Designing a minibinder for an AHSA1-like plant protein

Target sequence: MAVSTENAKGEQQGSSYTYWPNLSLPPSALSGIGLELGRRRISINGQTDRIKELLVSVGSVEFPGGKAEISDVSKCAGDAFLVTVRNKKRVGYTYELTLQVKGEWIIGEEKKMVKGHIDIPEFSLGELDDLQMEVRLSEEKDLVHHDKLQVSQNLKLFLQPVREKLLQFEQELKDR

Starting binder sequence: NSSSAAELMLMVIEIFIFFMSRVTRKRKRRRIKFLTRFIEDIEKDIDDEDERRALRKAIYSLEKALKKLDDDDQ

A model of the two together, with the target as the first chain:
Amino acid sequence: MAVSTENAKGEQQGSSYTYWPNLSLPPSALSGIGLELGRRRISINGQTDRIKELLVSVGSVEFPGGKAEISDVSKCAGDAFLVTVRNKKRVGYTYELTLQVKGEWIIGEEKKMVKGHIDIPEFSLGELDDLQMEVRLSEEKDLVHHDKLQVSQNLKLFLQPVREKLLQFEQELKDR
Amino acid sequence: NSSSAAELMLMVIEIFIFFMSRVTRKRKRRRIKFLTRFIEDIEKDIDDEDERRALRKAIYSLEKALKKLDDDDQ
């Protein structure tokens, strides 16, 4: 009884589906109809490979005290779609990314190799101007707090090049 | 044309189901906001009043869902 009917039912069902009565169709019947007619409202598959290619092509950034590069895109989750309304194509997408980064920093008189990752929380078309990045450093536990903040701040320099490549991806979708 | 409005509503429902299936509660808010904006942009290019009304009903339903998510978080 700890997993009560109230808790499991309300939270697991996704209450937004339950409370969409104004669409005039039952949700279970609608899930199959859309897939059978989906060719008219096309889902664009395979775009994760293109995003990864573009983001790896950012390469490196340089700054006072160091240099860093994007070494891999370890997470690229999401999808894109294209619909045509009145002969006008409209695209949409949502993606979530994790970029692996590495670089070397001069800290004191010593060069240190620092690795980490950049999490880009879920974003959709039209949100690139407000793109968010969360920097996480790995295995550099001997860095003092000030140095960790500086390395993290330097890694935020990837924001603009990453945004530019994602804008290119967005334009490529619009041109399809 | 009621057939065109029905087709637009089916498109909205398909996109909604695609975006909202197996989504964590945290992500639902962002996806509802995106879908609302997406539908608002489509509405701007629609002249037929039946089609516009269908899109406005979808927007209204999404706004109610967003408000419910906000209330449940409080």
């Amino acid at each position: 009884m700890a997993v009560s009917t109230e808790n499991a039912k309300g939270e697991q069902q996704g209450s937004s589906y339950t409370y969409w009565p104004n669409l005039s169709l039952p949700p279970s019947a609608l899930s199959g109809i859309g897939l059978e007619l989906g060719r008219r409202r096309i889902s664009i598959n395979g775009q994760t490979d293109r995003i990864k290619e573009l983001l790896v092509s950012v390469g490196s950034v340089e700054f006072p005290g160091g240099k860093a590069e994007i070494s891999d895109v370890s997470k690229c989750a999401g999808d894109a779609f294209l619909v045509t309304v009145r002969n006008k194509k409209r695209v949409g997408y949502t993606y979530e990314l994790t970029l692996q980064v590495k670089g070397e920093w001069i800290i004191g008189e010593e060069k240190k190799m620092v690795k980490g990752h950049i999490d880009i929380p879920e974003f959709s078309l039209g949100e690139l101007d407000d793109l968010q990045m969360e920097v996480r450093l790995s295995e550099e536990k001997d860095l003092v707090h000030h140095d960790k903040l500086q390395v993290s701040q330097n890694l935020k320099l990837f924001l603009q090049p990453v945004r530019e490549k994602l804008l290119q991806f967005e334009q490529e979708l619009k041109d399809r | 044309n009621s057939s065109s409005a029905a087709e637009l509503m089916l498109m909205v429902i398909e996109i909604f189901i695609f975006f909202m299936s197996r989504v964590t509660r945290k992500r639902k808010r962002r996806r509802i906001k995106f879908l609302t904006r997406f539908i608002e942009d489509i509405e701007k290019d629609i002249d037929d009043e039946d089609e516009r009304r269908a899109l406005r009903k979808a927007i209204y339903s999404l706004e109610k869902a967003l408000k419910k998510l906000d209330d449940d978080d409080q």

The target is an Activator of Hsp90 ATPase AHSA1-like N-terminal domain-containing protein from Pentapetalae, possibly a single domain of it. The binder has 74 residues and three helices. All structures and binding outcomes here are computed, not measured.

At the site, the target's strands display hydrophobic Phe81, Val83 and Val85. Around them lie its acidic Asp79, Glu122 and Glu127, its basic Lys88 and Arg90, and a loop bearing Trp20. The starting binder meets this surface mainly through helices 1 and 2. Each step changes binder residues in the parent, meaning the best design up to that point, and is judged against it.

Step 1. Will Asp41→Trp and Ala65→Val let the binder engage the target more strongly? Prediction: No, about as strongly. Position 41, in helix 2, keeps its backbone hydrogen bond to target Arg90, and tryptophan adds a side-chain contact there, with no evident benefit. Binder position 65, in helix 3, has no steady contact either way. The parent stays.

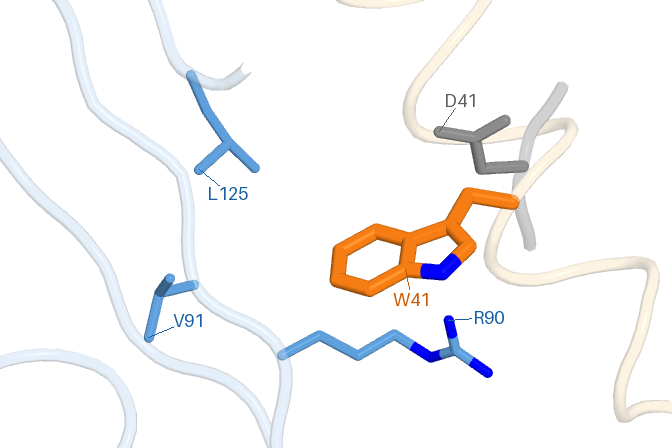
Asp41→Trp near target Arg90, Val91 and Leu125, with the old side chain gray, the new one orange and target residues blue. Dashes in these pictures mark polar contacts in a single prediction; some don't hold up in repeat predictions, and the text doesn't count them.

Step 2. Is Met20→His with Phe38→Met affinity-enhancing, affinity-reducing or affinity-neutral? Prediction: Affinity-reducing. In the parent, Met20 of helix 1 has no steady partner, while Phe38 of helix 2 rests against target Phe81, Val83 and Arg90. Losing that ring is a plausible cause, but the variant cannot be placed reliably on the target, so its contacts are unknown. Neither change is kept.

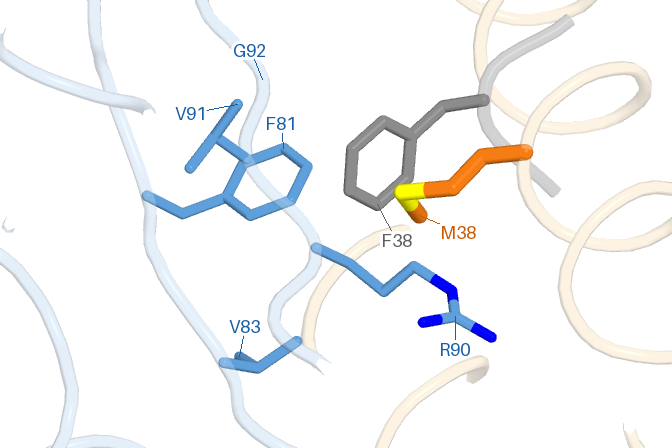
Phe38→Met with target Phe81, Val83 and Arg90.

Step 3. Do Arg27→Gln and Phe34→Tyr improve, impair or maintain binding? Prediction: They likely maintain it. In helix 2, glutamine removes a positive charge near target Lys75 but trades a salt bridge to target Glu96 for a hydrogen bond. Tyrosine gives up target Phe81 and hydrogen-bonds to the backbone of target Tyr93. Gains and losses may cancel as the binder shifts, and the parent stands.

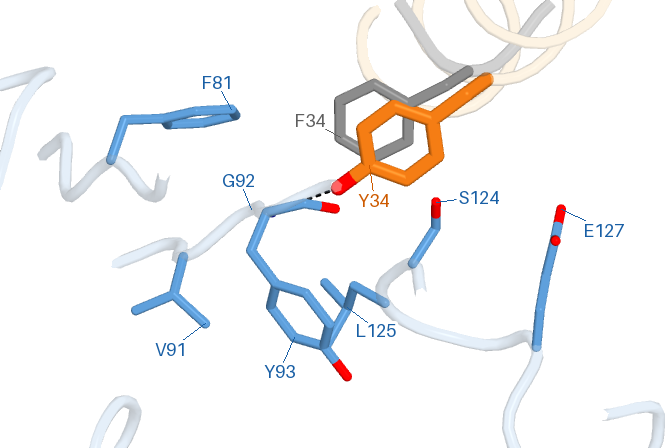
Phe34→Tyr among target Phe81, Tyr93, Ser124 and Leu125.

Step 4. Are Phe18→Arg and Arg30→Trp likely to hurt the interaction with the target? Prediction: No, it probably stays the same. Position 18, in helix 1, still touches target Asp79 and now pairs with its charge. In helix 2, tryptophan lies against target Ser124 and Glu127, forfeiting a salt bridge to the latter and a hydrogen bond to target Glu122's backbone. The trade seems even and is not adopted.

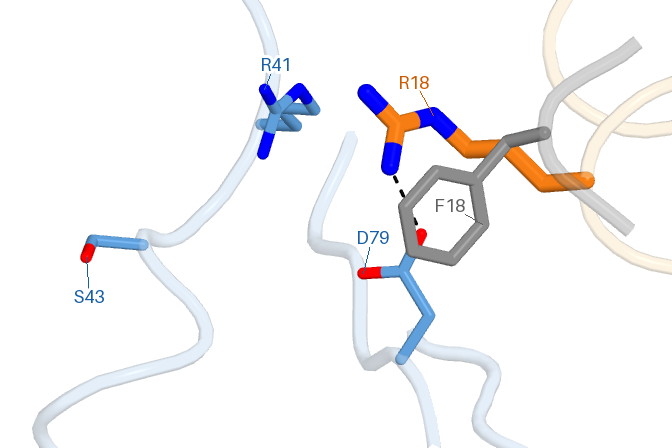
Phe18→Arg beside target Arg41, Ser43 and Asp79.

Step 5. Will Phe16→Glu and Ser21→Glu give the binder a stronger hold? Prediction: No, a weaker one. The parent's Phe16, in helix 1, leans on target Trp20, while its loop residue Ser21 has no steady contact. A carboxylate is probably a poor substitute for a ring beside tryptophan, though the variant's placement is too uncertain to confirm this. The parent stays.

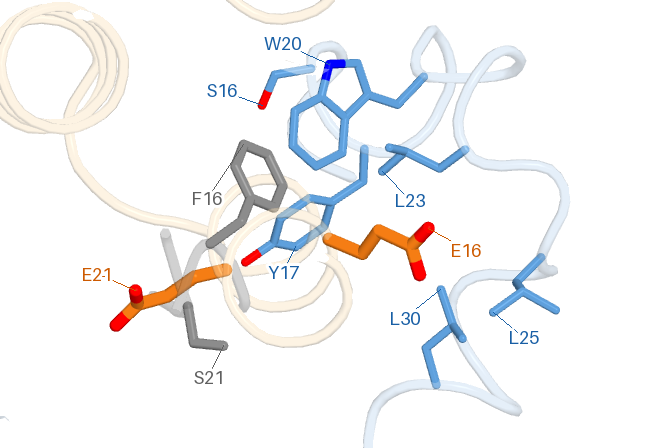
Phe16→Glu and Ser21→Glu, with the variant overlaid on the parent's pose, near target Tyr17, Trp20 and Leu23.

Step 6. How would you categorise the effect of Met20→Leu and Lys68→Met on affinity? Prediction: Affinity-neutral. Leucine gives helix 1 a new hydrophobic contact with target Trp20, while binder position 68, in helix 3, stays out of the interface. The binder shifts and its Phe38 leaves target Val83, perhaps offsetting the gain. Neither change is retained.

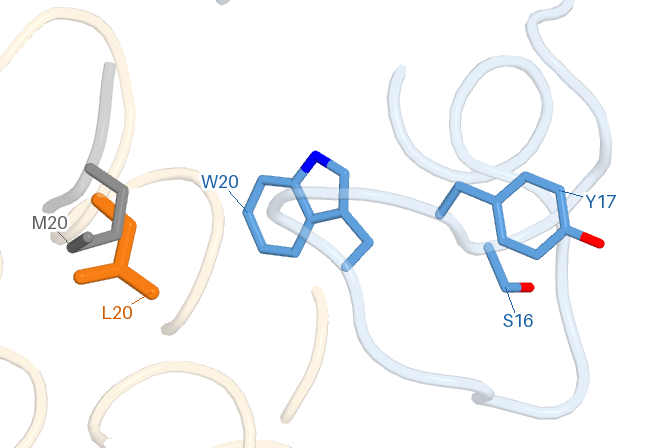
Met20→Leu near target Ser16, Tyr17 and Trp20.

Step 7. Would you expect Phe18→Leu and Lys57→Trp to improve, impair or maintain binding? Prediction: They likely improve it. Where phenylalanine meets only target Asp79, the smaller leucine also reaches target Ser43 and Phe81. As the binder resettles, its Glu14 and Ile15 meet target Ile42, and its Phe19 meets target Tyr93. Position 57, in helix 3, has no steady contact before or after, so a closer fit of helix 1 is the likelier explanation, though unproven. Both changes enter the parent.

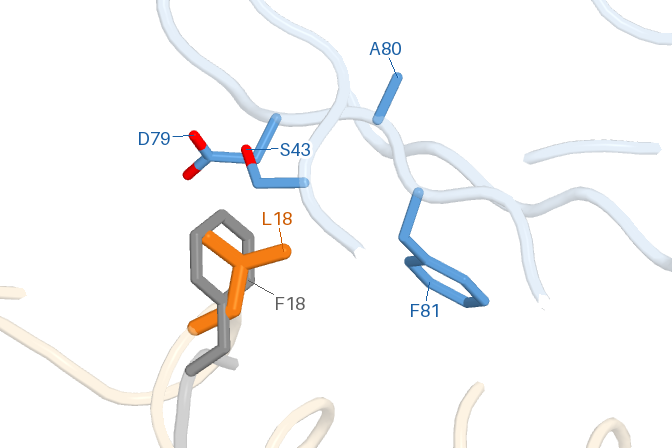
Phe18→Leu with target Ser43, Asp79 and Phe81.

Step 8. Could you say whether Trp57→Glu and Lys64→Arg are likely to hurt the interaction? Prediction: No, it probably stays the same. Neither helix 3 position touches the target steadily in either design, although binder Ile42 slips off target Val85. This suggests that the tryptophan itself is not essential to the previous gain. The parent keeps Trp57 and Lys64.

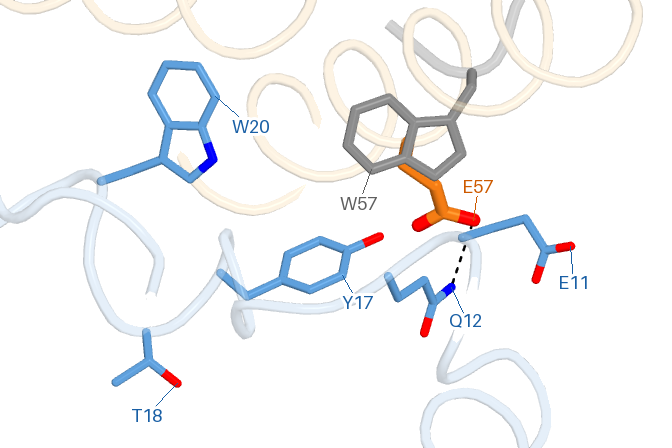
Trp57→Glu with target Tyr17, Thr18 and Trp20.

Step 9. Will Leu8→Met and Leu18→Met let the binder engage more strongly? Prediction: No, less strongly. In helix 1, position 8 still meets target Val85. Met18 keeps target Phe81 but exchanges target Ser43 and Asp79 for Arg41, while binder Glu14 and Ile15 lose target Ile42. Long, flexible methionine may seat this helix less snugly than branched leucine. Both leucines stay.

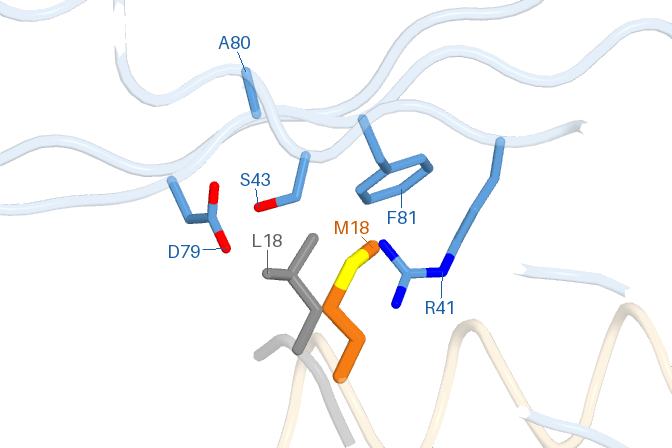
Leu18→Met among target Arg41, Ser43, Asp79 and Phe81.

Step 10. Is Arg27→Gln with Leu62→Met affinity-enhancing, affinity-reducing or affinity-neutral? Prediction: Affinity-enhancing. Neutral glutamine gives up the salt bridge to target Glu96, but removes the like-charge encounter with target Lys75 and hydrogen-bonds to target Glu122. Position 62, in helix 3, has no steady contact in this parent or the variant. The same glutamine brings no net gain in step 3, so its value may depend on its surroundings, or methionine may contribute indirectly. Both changes are carried forward.

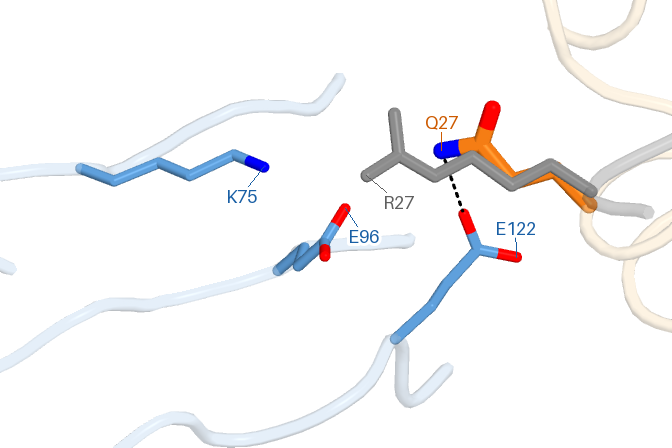
Arg27→Gln near target Lys75, Glu96 and Glu122.

Step 11. Do Phe34→Val and Trp57→Gln improve, impair or maintain binding? Prediction: They likely impair it severely. Binder Phe34 spans target Phe81, Gly92, Ser124 and Leu125, of which valine reaches only Ser124. Binder Gln57 picks up target Tyr17, but Gln27 loses its hydrogen bond to target Glu122. Valine is probably too short to fill the ring's space, and it also suits helices less well. The parent stands.

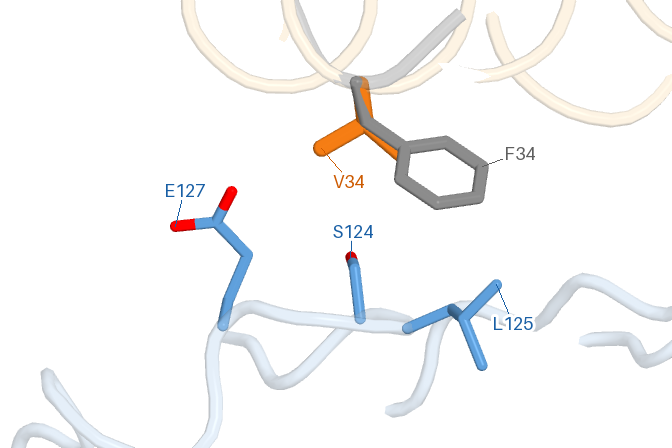
Phe34→Val, with the old binder overlaid on the new pose, beside target Ser124, Leu125 and Glu127.

Step 12. Are Ile42→Asp and Ala65→Ile likely to hurt the interaction? Prediction: No, it probably holds level. In helix 2, aspartate swaps a hydrophobic contact with target Val85 for salt bridges to target Lys88 and Arg90, while binder Ile65 reaches target Tyr19. However, binder Phe34 loses target Phe81, binder Phe38 loses target Val83, and binder Asp45 no longer pairs with target Arg90. The new contacts seem merely to replace the old, and the parent stays.

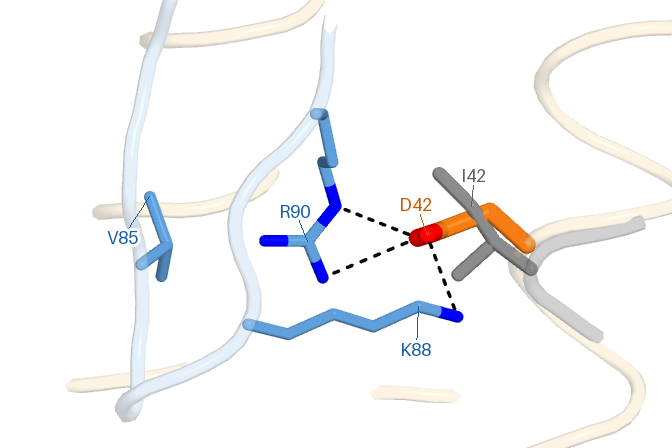
Ile42→Asp with target Val85, Lys88 and Arg90.

Step 13. Will Leu18→Tyr and Tyr60→Lys make the binder engage more strongly? Prediction: No, far less strongly. In this parent, Leu18 nestles among target Ile42, Ser43, Asp79 and Phe81; tyrosine retains only Asp79. The binder shifts, gaining some contacts elsewhere but parting its Ile15 from target Ile42. Position 60, in helix 3, has no steady contact either way, so the bulky ring is the likelier cause. Both changes are dropped.

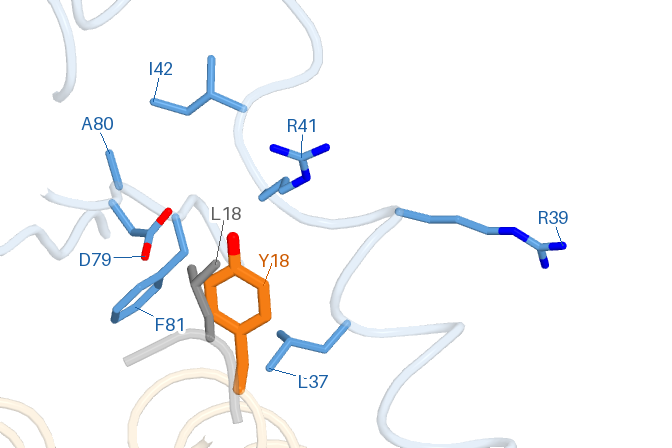
Leu18→Tyr among target Ile42, Asp79 and Phe81.

Step 14. How would you categorise Leu10→Phe with Ile42→Glu? Prediction: Affinity-reducing. Position 10, in helix 1, loses target Ala29 and finds no new partner. Glutamate, like aspartate in step 12, pairs with target Lys88 and Arg90 while leaving target Val85, and binder Asp45 again loses its bridge to target Arg90. The neighbouring acids may compete, but either change could explain the decline. Neither is kept.

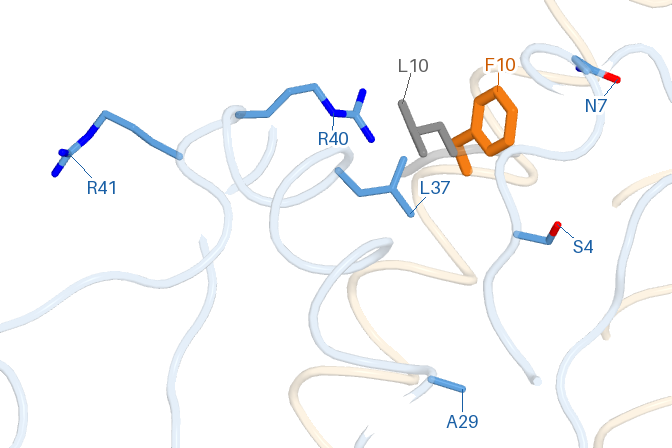
Leu10→Phe near target Ala29, Leu37 and Arg40.

Step 15. Would you estimate that Ile15→Val and Phe16→Met improve, impair or maintain binding? Prediction: They likely impair it. In helix 1, valine preserves the contacts with target Ile42 and Phe81, but methionine fails to hold target Trp20. Hydrophobic contacts from binder Met11, Phe34 and Phe38 also thin out. Together with step 5, this suggests that position 16 benefits from a ring, although neither step isolates it. The parent stands.

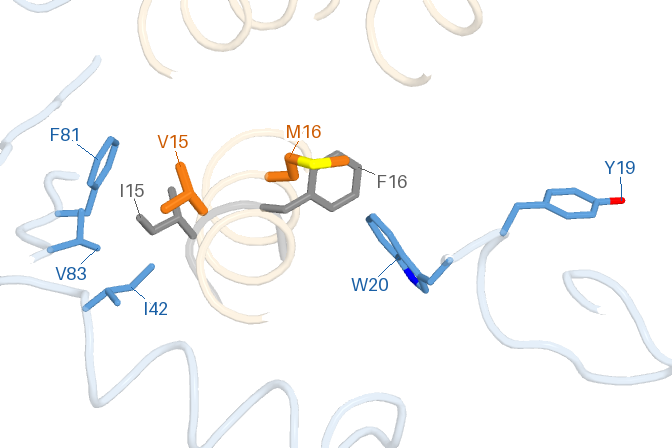
Ile15→Val and Phe16→Met with target Trp20, Ile42 and Phe81.

Step 16. Could you tell whether Ser3→Glu and Arg31→Lys are likely to hurt the interaction? Prediction: Yes, they likely hurt it. Position 3, in helix 1, remains outside the interface, and in helix 2 lysine reproduces arginine's contact with target Thr94 and salt bridge to target Glu122. These local contacts do not explain the result, though the binder shifts, losing the Gln27 hydrogen bond and its Ser61 contact with target Leu23. The parent stays.

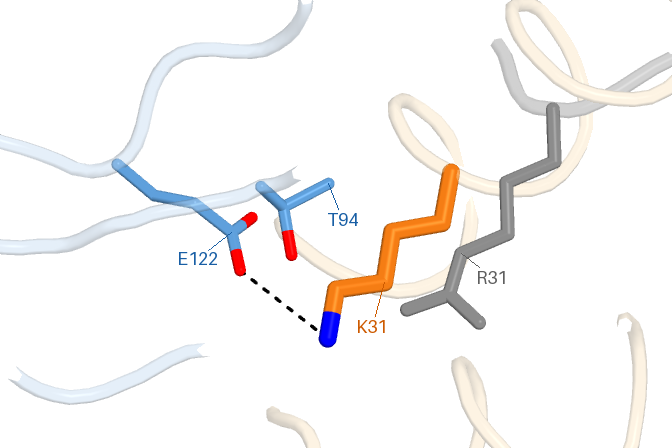
Arg31→Lys beside target Thr94 and Glu122.

Step 17. Will Leu10→Ala and Phe34→Leu let the binder engage more strongly? Prediction: No, less strongly. Alanine loses target Ala29. Leucine only grazes target Tyr93 and Thr94, abandoning the ring's broad footprint, and binder Gln27 and Arg30 lose their polar bonds to the target's Glu122 and Glu127 region. As in step 11, hydrophobicity alone seems insufficient at binder position 34. Neither change is retained.

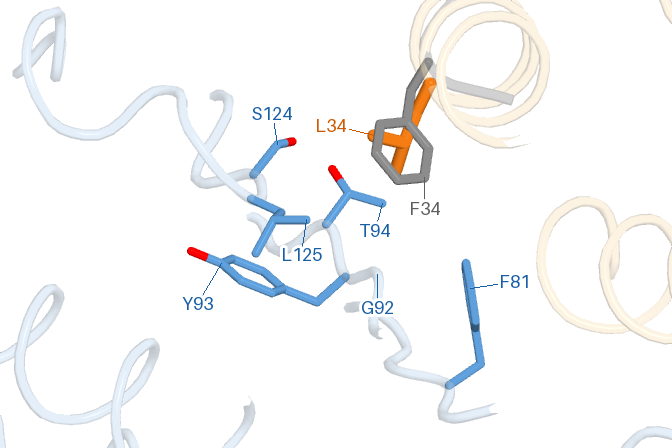
Phe34→Leu among target Phe81, Tyr93, Thr94 and Leu125.

Step 18. Are Ile17→Asn, Ala65→Glu and Lys68→Arg together affinity-enhancing, affinity-reducing or affinity-neutral? Prediction: Affinity-enhancing. In this parent, Ile17 of helix 1 has no steady partner. Asparagine touches target Thr18 and hydrogen-bonds to the backbone of target Tyr19 and Trp20; its amide, both donor and acceptor, suits an exposed loop backbone. Binder Leu10 and Ile13 also gain target Leu37, though Leu18 loses target Ile42. Binder positions 65 and 68 remain without steady contacts, making asparagine the probable but unproven source of the gain. All three changes are kept.

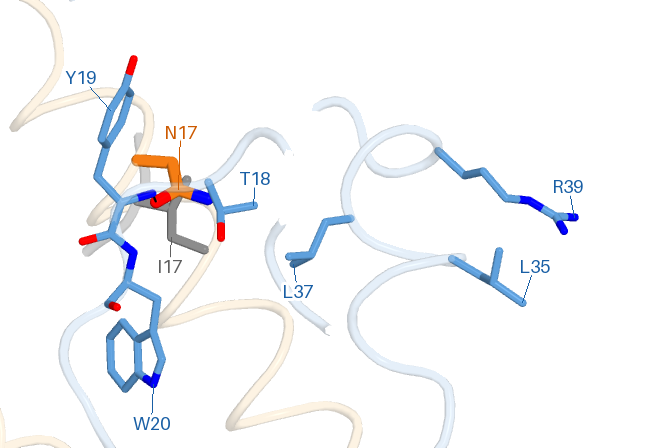
Ile17→Asn near target Thr18, Tyr19 and Trp20.

The design from step 18 is the best overall and is predicted to bind far better than the start. It carries Ile17→Asn, Phe18→Leu, Arg27→Gln, Lys57→Trp, Leu62→Met, Ala65→Glu and Lys68→Arg.

Final binder sequence: NSSSAAELMLMVIEIFNLFMSRVTRKQKRRRIKFLTRFIEDIEKDIDDEDERRALRWAIYSMEKELKRLDDDDQ

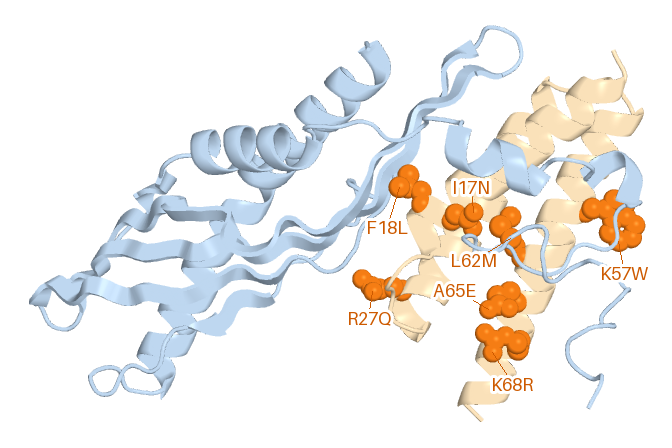
The whole final complex, with the target pale blue, the binder pale orange and side chains that differ from the start shown as orange spheres.

What does this target want from a binder? Because the changes come in groups, lessons about single positions are inferences. The predictions favor hydrophobic cover for target Phe81, Val83 and Val85, supplied by binder Leu8, Met11, Ile15, Leu18 and Phe19 in helix 1 and Phe34, Phe38 and Ile42 in helix 2. They favor aromatic rings at binder positions 34 and 38, and at 16 against target Trp20, but a compact, branched leucine at 18.

Around that core, the favored design is polar. Its Asn17 bonds to the target's loop backbone, its Gln27, Arg30 and Arg31 address the acidic patch of target Glu122 and Glu127, and its Asp45 and Glu51 face the basic patch of target Arg86, Lys88 and Arg90. On the binder, the predictions argue against smaller aliphatic residues at 34, methionine or tyrosine at 18, and removing the rings at 16 or 38. They also show no net reward for new salt bridges at binder position 42 that come at the cost of hydrophobic contact.